# Reading an antibody interface on Rof

A phenylalanine stands out from one strand of the target, offering an aromatic ring on a surface rich in glutamates. The target is Rof, a transcriptional antiterminator from Gammaproteobacteria, and the binder is an antibody Fv. Every structure and binding effect described here is computed, with nothing measured.

Target sequence: MVTCAQHDYIEIACLYQISVCLELEHGEFVKGIALDTAYDQQKRHCILINTDEGDQWIPIDSLCAMHAMSKNPHFSEIYFQ

Starting design: VH: QVQLVQSGAEVKKPGSSVKVSCKASGGTSNKYALSWVRQAPGQGLEWMGWIVIAYDFPNYAQKFQGRVIITADESSNTAYMELNSLKSEDTAVYYCAKNATSSDLGIYIKGLRFLLIWGQGTMVTVSS VL: DIVLTQTPLSLPVSLGDQASISCRSSQSLLDGNGNNFLHWYLQKPGQSPKLLIYKASNRLSGVPDRFSGSGSGTDFTLKISRVEAEDLGVYFCSQSLQSTQITFGAGTKLELK

Modelled complex:
């Protein structure tokens, strides 16, 4: 489960539209610009990522880490455990 | 199943650079992490950094920051590790190794950060 | 950096013996989901390392059941119930709690008396 502090960094990434590389629980990565959060039809809290292949909603509980792809004052990497 | 094949052995002079390649084949995705690990003769293993091949997005161990450049060519599915300003203590076997994914293991678990598939290694000898 | 201390550094055995290798971490390797990011590799002479055990206790498919991993947090053990000739080599523990800070133990050489 993602903690409240970890959710804050997800919201910061979306607020400032930080370009991120997300490490997913099955060992693959998704690169994109963080845009928003919302719940899907299965009531999963998701992050909206604008990728080169279009927008994708990714369940926040499926994230292992979020890596900033550009220097910013908020974070360089966040681990979700 | 992904297979990793590395470039051949190299002999280098101090002060020069070396660039080792690691070609990945046989997979269905390149959105995984590939690590570089070295081993000096008779010594242990030392992690140098990793790259997500699909995104040419590297991360470096602090010890190697500023000396190592890790890149990828997505079209050839090949990663590269370049080590600059070589010294005799850089004599080592250099390995590339792929982080596990669920498709490699057939399991669904969180945090697959272990090195599953290894290249054959590339011996780099630094001598005058 | 997270330091992994392996003991012993050399482990002489006779074939058929039980072997036990310890790995101690300077920091807990347990995440908030109960996963221990500690892994065991075997390197035979002239070969690349090969994964045996991932996340403390999960045996990779194809690894004989005489290998078992245990422990949590900072203290981990690899056991071989009956050593065979093919088990000889150097065993490394490795931690990957964070993907940008992977470290290895110094290794334990399992060798014949």
């Amino acid at each position: 489960m993602v903690t409240c502090a970890q959710h804050d960094y997800i919201e910061i990434a979306c607020l400032y539209q930080i370009s991120v590389c997300l490490e997913l629980e099955h060992g693959e990565f998704v690169k994109g610009i963080a845009l928003d959060t919302a719940y899907d039809q299965q009531k999963r809290h998701c992050i909206l990522i604008n990728t080169d292949e279009g927008d994708q909603w990714i369940p926040i509980d499926s994230l292992c880490a979020m890596h900033a792809m550009s220097k910013n004052p908020h974070f360089s990497e966040i681990y979700f455990q | 199943q992904v297979q990793l094949v590395q470039s051949g052995a190299e002999v280098k002079k101090p002060g020069s650079s070396v660039k080792v390649s690691c070609k990945a084949s046989g997979g269905t995705s390149n959105k995984y992490a590939l690590s570089w690990v070295r081993q000096a003769p008779g010594q242990g293993l030392e992690w140098m950094g990793w790259i997500v091949i699909a995104y040419d997005f590297p991360n470096y161990a602090q010890k190697f920051q500023g000396r190592v450049i890790i890149t990828a060519d997505e079209s050839s599915n090949t990663a590269y590790m370049e080590l600059n300003s070589l010294k005799s203590e850089d004599t080592a076997v250099y390995y590339c190794a792929k982080n596990a994914t669920s498709s490699d293991l057939g399991i669904y678990i969180k945090g697959l950060r272990f090195l599953l598939i290894w290249g054959q290694g590339t011996m780099v000898t630094v001598s005058s | 950096d997270i330091v992994l201390t392996q003991t012993p550094l050399s482990l002489p055995v006779s074939l058929g013996d039980q072997a036990s290798i310890s790995c101690r971490s300077s920091q807990s390797l347990l995440d908030g989901n109960g996963n221990n990011f500690l892994h065991w590799y075997l390197q035979k002479p002239g070969q690349s390392p090969k994964l045996l055990i991932y996340k403390a206790s999960n045996r990779l498919s194809g690894v004989p059941d005489r290998f078992s991993g245990s422990g949590s947090g900072t203290d981990f053990t690899l056991k071989i119930s009956r050593v065979e000739a093919e088990d000889l080599g150097v065993y490394f523990c490795s931690q990957s709690l964070q993907s940008t800070q992977i470290t290895f133990g110094a290794g334990t050489k399992l060798e014949l008396k």

Numbering is sequential along each chain, without an antibody scheme. Binder residues carry VH or VL, and all others belong to Rof. Each variant is made from and compared with the incumbent, the best design so far.

## The heavy loops and the light-chain rim

Problem: What happens when the starting design takes VH Y108E and VH R113N?

Solution: The modelled interface holds about level, and the incumbent stays. VH Tyr108 gives up its hydrogen bond to Glu25. VH Asn113 only grazes Glu23, where arginine forms a salt bridge while also reaching Tyr79 and the Cys64 backbone. A new backbone bond from VL Leu97 to Gln81 may compensate, but the contacts hardly explain such tolerance.

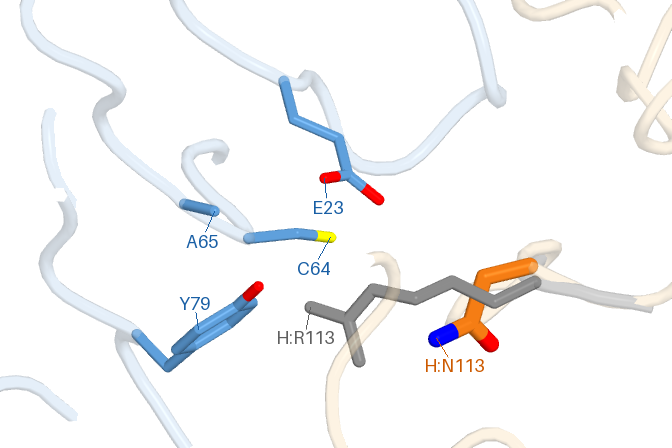
VH R113N near target Glu23, Cys64 and Tyr79, with the old side chain gray, the new one orange and the target's residues blue. These views use one predicted model apiece and draw its polar contacts as dashes; the description keeps to bonds found in a majority of the models.

Problem: How do VH T101P and VL T100L fare?

Solution: The modelled interface deteriorates. Proline loses threonine's contact with Gly27, and neighbouring VH Ser102 lets go of His26. Leucine cannot make the hydrogen bonds of VL Thr100 to Glu77 and Tyr79. Either loss could be responsible.

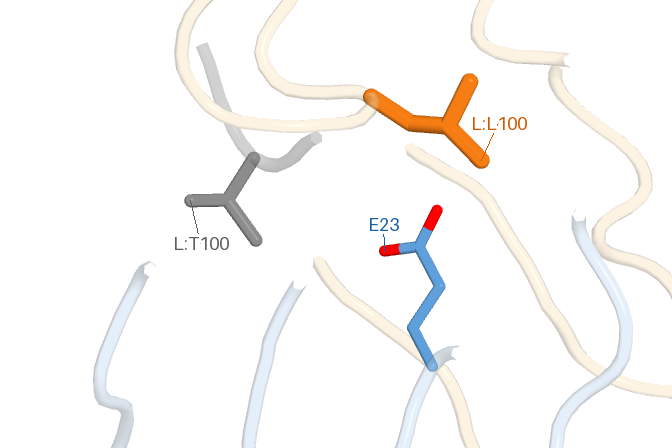
VL T100L near target Glu23, with the old binder laid onto the new pose.

Problem: What follows from VH Y55D with VL L97V?

Solution: This pair makes the modelled interface deteriorate. VH Tyr55 lies across Cys21, Phe29, Val30 and Lys31, whereas aspartate reaches only Lys31. VL position 97 merely brushes Tyr79 either way, so the missing ring is the likelier cause.

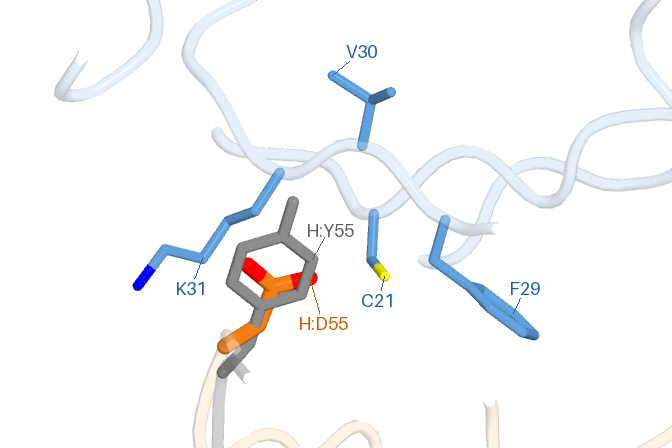
VH Y55D beside target Cys21, Phe29, Val30 and Lys31.

Problem: And VH S102H with VL N33L?

Solution: Again the modelled interface deteriorates. Histidine keeps serine's backbone bond with His26 and adds a bond to the Glu25 backbone, while leucine forfeits the bond from VL Asn33 to the Met1 backbone. That loss, or histidine's bulk, may outweigh the gain.

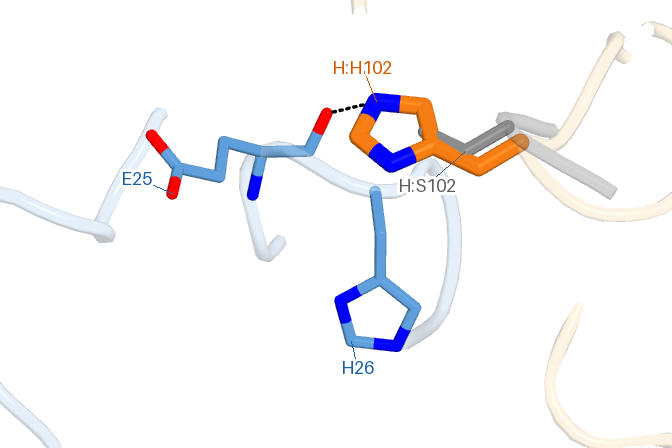
VH S102H beside target Glu25 and His26.

## Along the stretch from Glu25 to Lys31

Problem: What do VH S29N and VH Y32K do in CDR-H1?

Solution: The modelled interface deteriorates sharply. Asparagine preserves the hydrogen bond to Glu28, though VH Lys31 stops resting against that residue. VH Tyr32 only skims Gly27 and Phe29, and lysine skims Gly27 alone. Such small changes explain little, but the ring may support the loop itself.

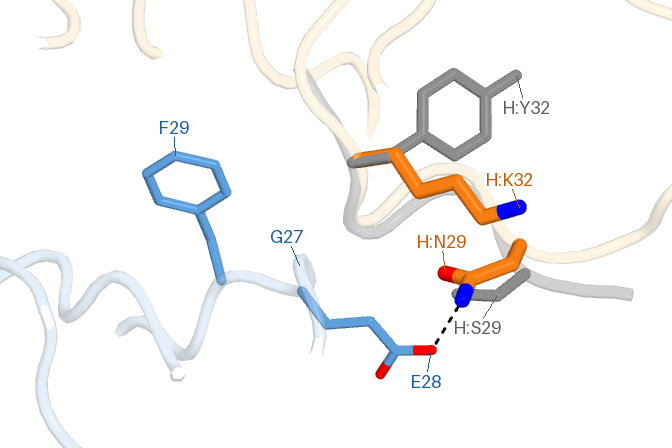
VH S29N and VH Y32K with target Gly27, Glu28 and Phe29.

Problem: Where do VH Y32W and VH Y108F lead?

Solution: The modelled interface is essentially unchanged, and neither edit is kept. Tryptophan retains the light touch on Gly27 and Phe29. Phenylalanine, lacking a hydroxyl, loses the bond to Glu25, which again looks dispensable.

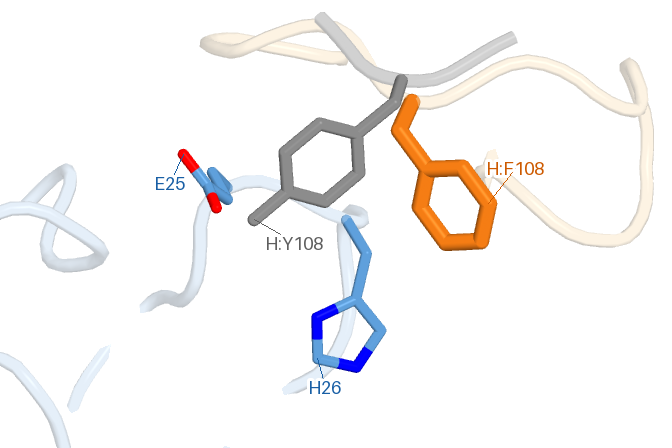
VH Y108F near target Glu25 and His26.

Problem: What about VH Y55F with VH Y108S?

Solution: The modelled interface holds steady, so the incumbent remains. VH Phe55 loses the hydrogen bond to the Phe29 backbone but covers the same four residues as tyrosine, suggesting that the ring matters more than its hydroxyl. VH Ser108 drops the Glu25 contact at no evident cost.

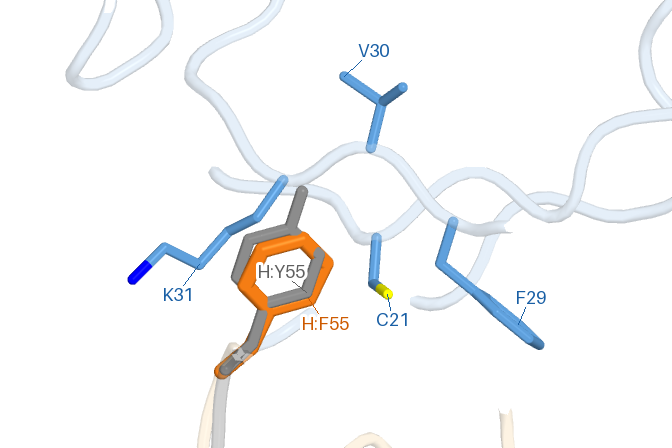
VH Y55F against target Cys21, Phe29, Val30 and Lys31.

Problem: How does the design respond to VH Y32L and VH S102Y?

Solution: The modelled interface deteriorates severely. The variant cannot be placed reliably on Rof, so its contacts are unknown. Tyrosine may crowd the spot where VH Ser102 pairs with the His26 backbone, or leucine may be a poor substitute for the ring of VH Tyr32.

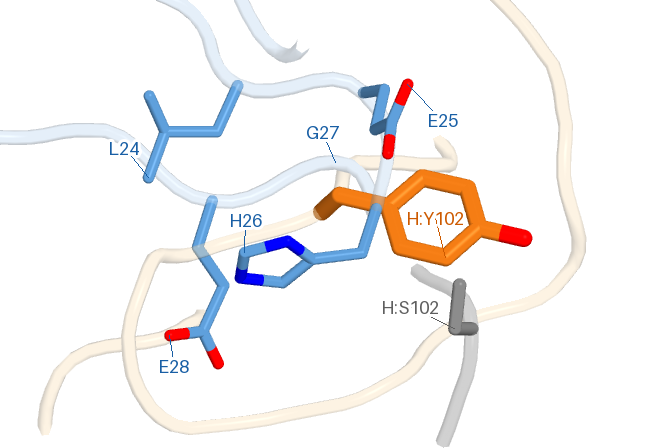
VH S102Y near target Glu25, His26 and Gly27, with the variant laid onto the earlier design's pose.

## Around Phe29 and Tyr79

Problem: What comes of VH F57L with VL Q98I?

Solution: The modelled interface deteriorates greatly. VH Phe57 spans Cys21, His67 and Met69, and leucine misses His67. Isoleucine still meets Tyr79, as glutamine does, but nearby VL Thr100 no longer leans on Glu77. A broad, flat ring probably covers its patch better, although either edit may contribute.

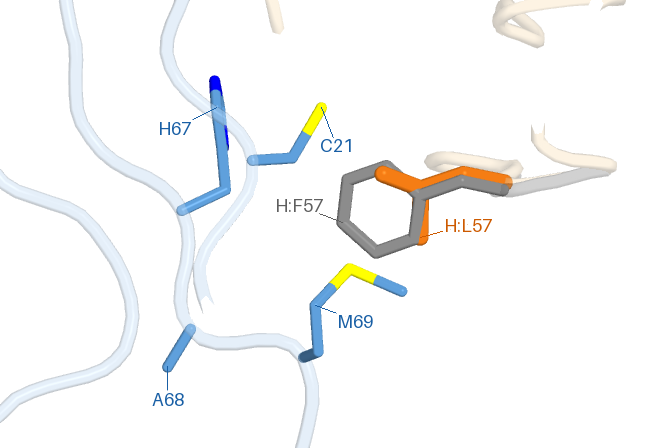
VH F57L with target Cys21, His67 and Met69.

Problem: What comes of VH V52I with VL Q98K?

Solution: The modelled interface improves, and both edits pass into the new incumbent. VH Ile52 stays against Phe29, and VL Lys98 against Tyr79. Isoleucine's extra carbon may fill space toward Cys21, while lysine's charge may suit this acidic surface. The credit cannot be divided.

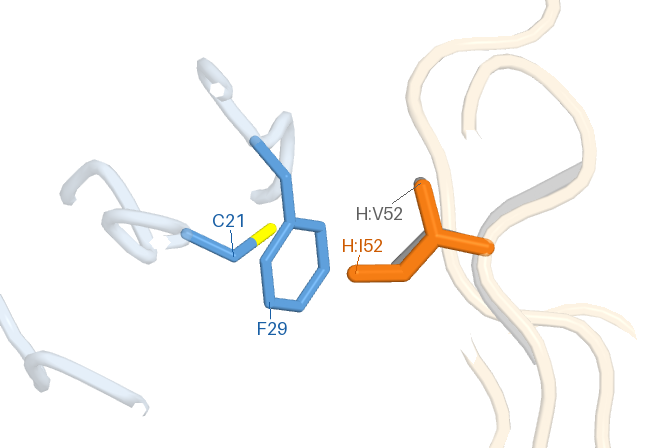
VH V52I beside target Cys21 and Phe29.

Problem: How does this incumbent take VH A33I and VH R113K?

Solution: Its modelled interface deteriorates steeply. Isoleucine contacts Phe29, as alanine does. Lysine loses arginine's links to Glu23, Cys64 and Tyr79, and the backbone bond from VL Ser99 to Tyr79 also goes. Since the earlier variant with VH R113N holds level, suspicion falls partly on isoleucine, which branches right beside the backbone.

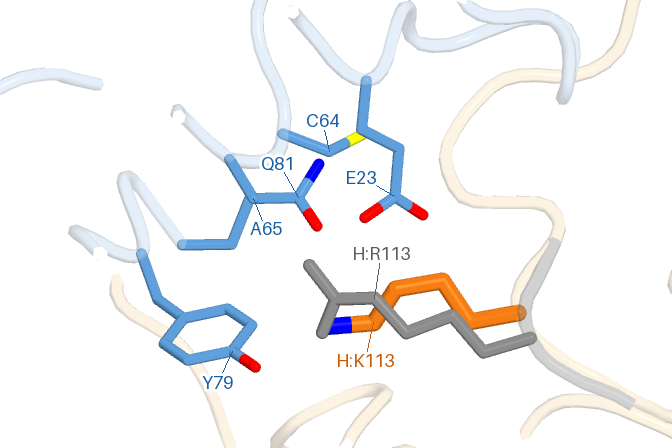
VH R113K near target Glu23, Cys64, Tyr79 and Gln81.

Problem: What if the edits are VH A33L and VL D31N?

Solution: Here the modelled interface improves, and this variant becomes the incumbent. Leucine offers Phe29 more nonpolar surface than alanine. Asparagine keeps aspartate's contact with Gln81 while removing a negative charge near the target's C-terminus, and VH Arg113 and VL Asn33 both gain hydrogen bonds to Gln81. Either edit, or both, could account for the improvement.

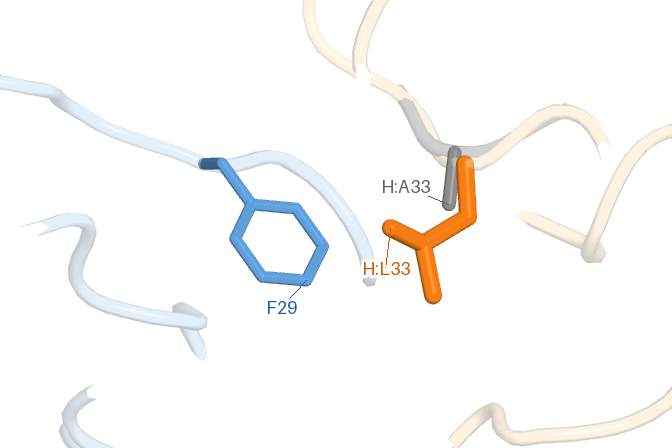
VH A33L beside target Phe29.

## The CDR3 loops

Problem: What is the effect of VH L112T with VL S99T?

Solution: The modelled interface deteriorates. VH Thr112 trades leucine's packing against His26 for a hydrogen bond to the Gly27 backbone, and VH Ile52 slips off Cys21. VL Thr99 retains serine's bonds to Tyr79. The new polar contact seemingly fails to repay the lost packing.

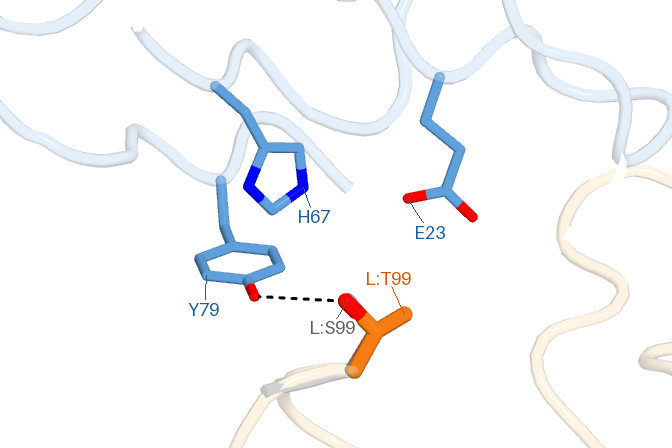
VL S99T near target Glu23, His67 and Tyr79.

Problem: How do VH S102T and VL N31T compare with the incumbent?

Solution: The modelled interface comes out about even, and the edits are set aside. The threonines preserve the contacts with His26 and Gln81 respectively, although VH Arg113 loses its bonds to the target backbone. Small polar residues appear acceptable at both positions.

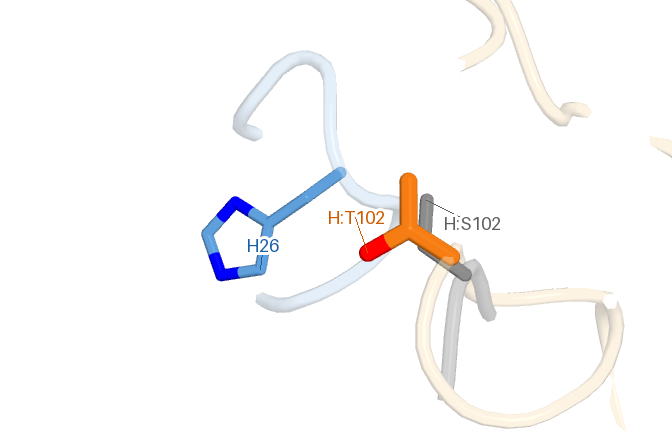
VH S102T beside target His26.

Problem: What happens with VH L33V and VH T101R?

Solution: The modelled interface deteriorates markedly. Arginine keeps the Gly27 contact and adds a salt bridge to Glu28. Valine still touches Phe29, but VH Ile52 loses Cys21. Valine shares isoleucine's beta-branching, which may fit poorly here, though arginine's bulk is another possible cause.

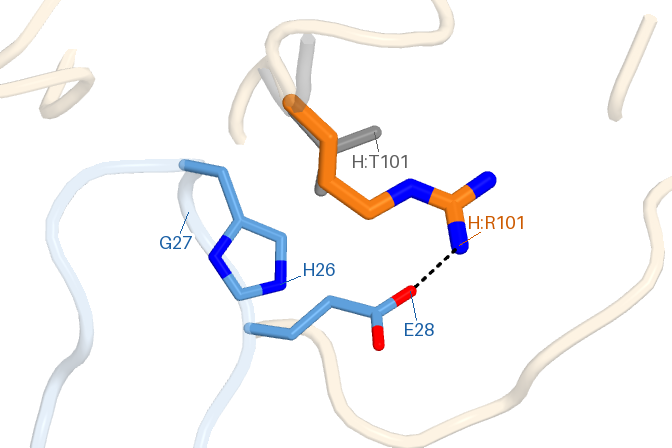
VH T101R with target His26, Gly27 and Glu28.

## The strand face and its acidic borders

Problem: Where do VH Y55W and VH K110Y take the design?

Solution: The modelled interface deteriorates by a wide margin. Tryptophan covers Cys21 and Phe29 through Lys31 without tyrosine's backbone hydrogen bonds. Phenylalanine is tolerated without such bonding, so size is the likelier difficulty. VH Tyr110 keeps the Glu25 contact and bonds to Gln81, but it removes a positive charge beside a glutamate, which may also hurt.

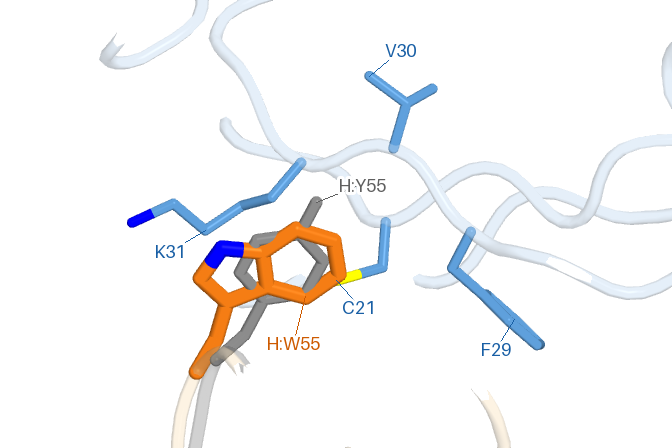
VH Y55W against target Cys21, Phe29, Val30 and Lys31.

Problem: What do VH G111K and VL T100D bring?

Solution: They bring a large deterioration of the modelled interface. Aspartate still bonds to Tyr79 but puts a negative charge near Glu77, threonine's former partner, so repulsion is plausible. Lysine preserves glycine's backbone bond with Glu25 and reaches Cys64, yet VH Ser102 and VH Leu112 both lose their packing against His26.

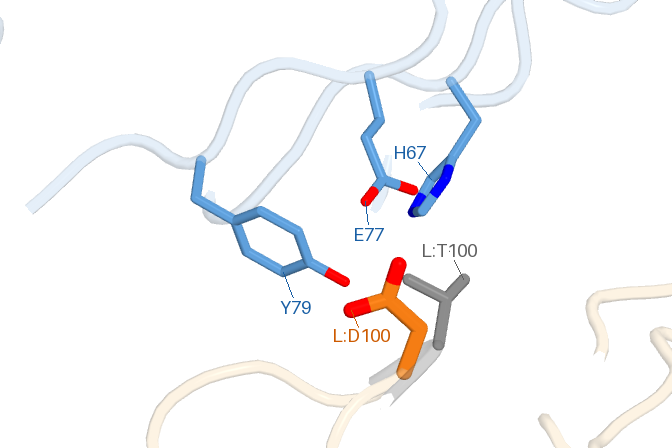
VL T100D near target His67, Glu77 and Tyr79.

Problem: How do VH I52V and VH F57Y fare together?

Solution: The modelled interface deteriorates. Valine holds Phe29 but gives up Cys21, while tyrosine keeps phenylalanine's contacts with Cys21, His67 and Met69. This fits a benefit from isoleucine's reach, though the added hydroxyl could carry its own cost.

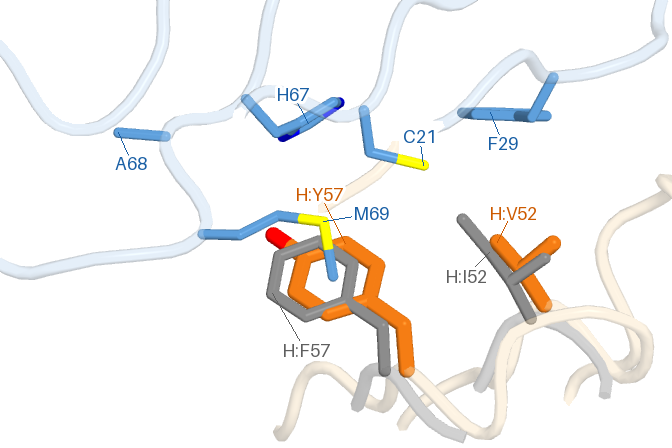
VH F57Y and VH I52V with target Cys21, Phe29, His67 and Met69.

## What Rof wants from a binder

The best design carries VH A33L, VH V52I, VL D31N and VL Q98K. Its interface is confidently predicted and improves on the modelled starting one.

Final design: VH: QVQLVQSGAEVKKPGSSVKVSCKASGGTSNKYLLSWVRQAPGQGLEWMGWIIIAYDFPNYAQKFQGRVIITADESSNTAYMELNSLKSEDTAVYYCAKNATSSDLGIYIKGLRFLLIWGQGTMVTVSS VL: DIVLTQTPLSLPVSLGDQASISCRSSQSLLNGNGNNFLHWYLQKPGQSPKLLIYKASNRLSGVPDRFSGSGSGTDFTLKISRVEAEDLGVYFCSQSLKSTQITFGAGTKLELK

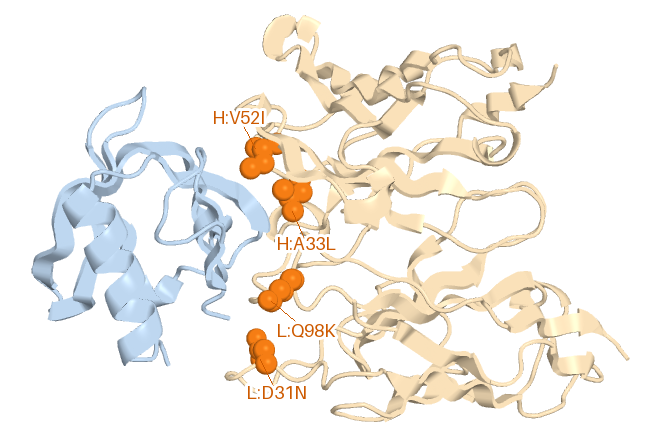
The whole final complex, with the target pale blue, the binder pale orange and the side chains that differ from the start as orange spheres.

Because the edits come in pairs, preferences at single positions remain inferences. The predictions favor nonpolar cover over Phe29, Cys21, His67 and Met69: leucine at VH 33, isoleucine at VH 52, tyrosine or phenylalanine at VH 55, and phenylalanine at VH 57. Behind these, VH 32 appears to prefer an aromatic ring.

Along Glu25 to Gly27, they favor backbone pairing through small residues, with serine or threonine at VH 102 and glycine at VH 111, supported by VH Thr101 and VH Leu112. VH 108 tolerates varied side chains. Around Glu77, Tyr79 and Gln81, they favor VL Lys98, the hydroxyls of VL Ser99 and VL Thr100, and a neutral polar residue at VL 31.

The predictions disfavor beta-branching at VH 33, aspartate or tryptophan at VH 55, rings at VH 102, and negative charge beside Glu77. On this surface, an added hydrogen bond or salt bridge is not expected to help if the packing around it suffers.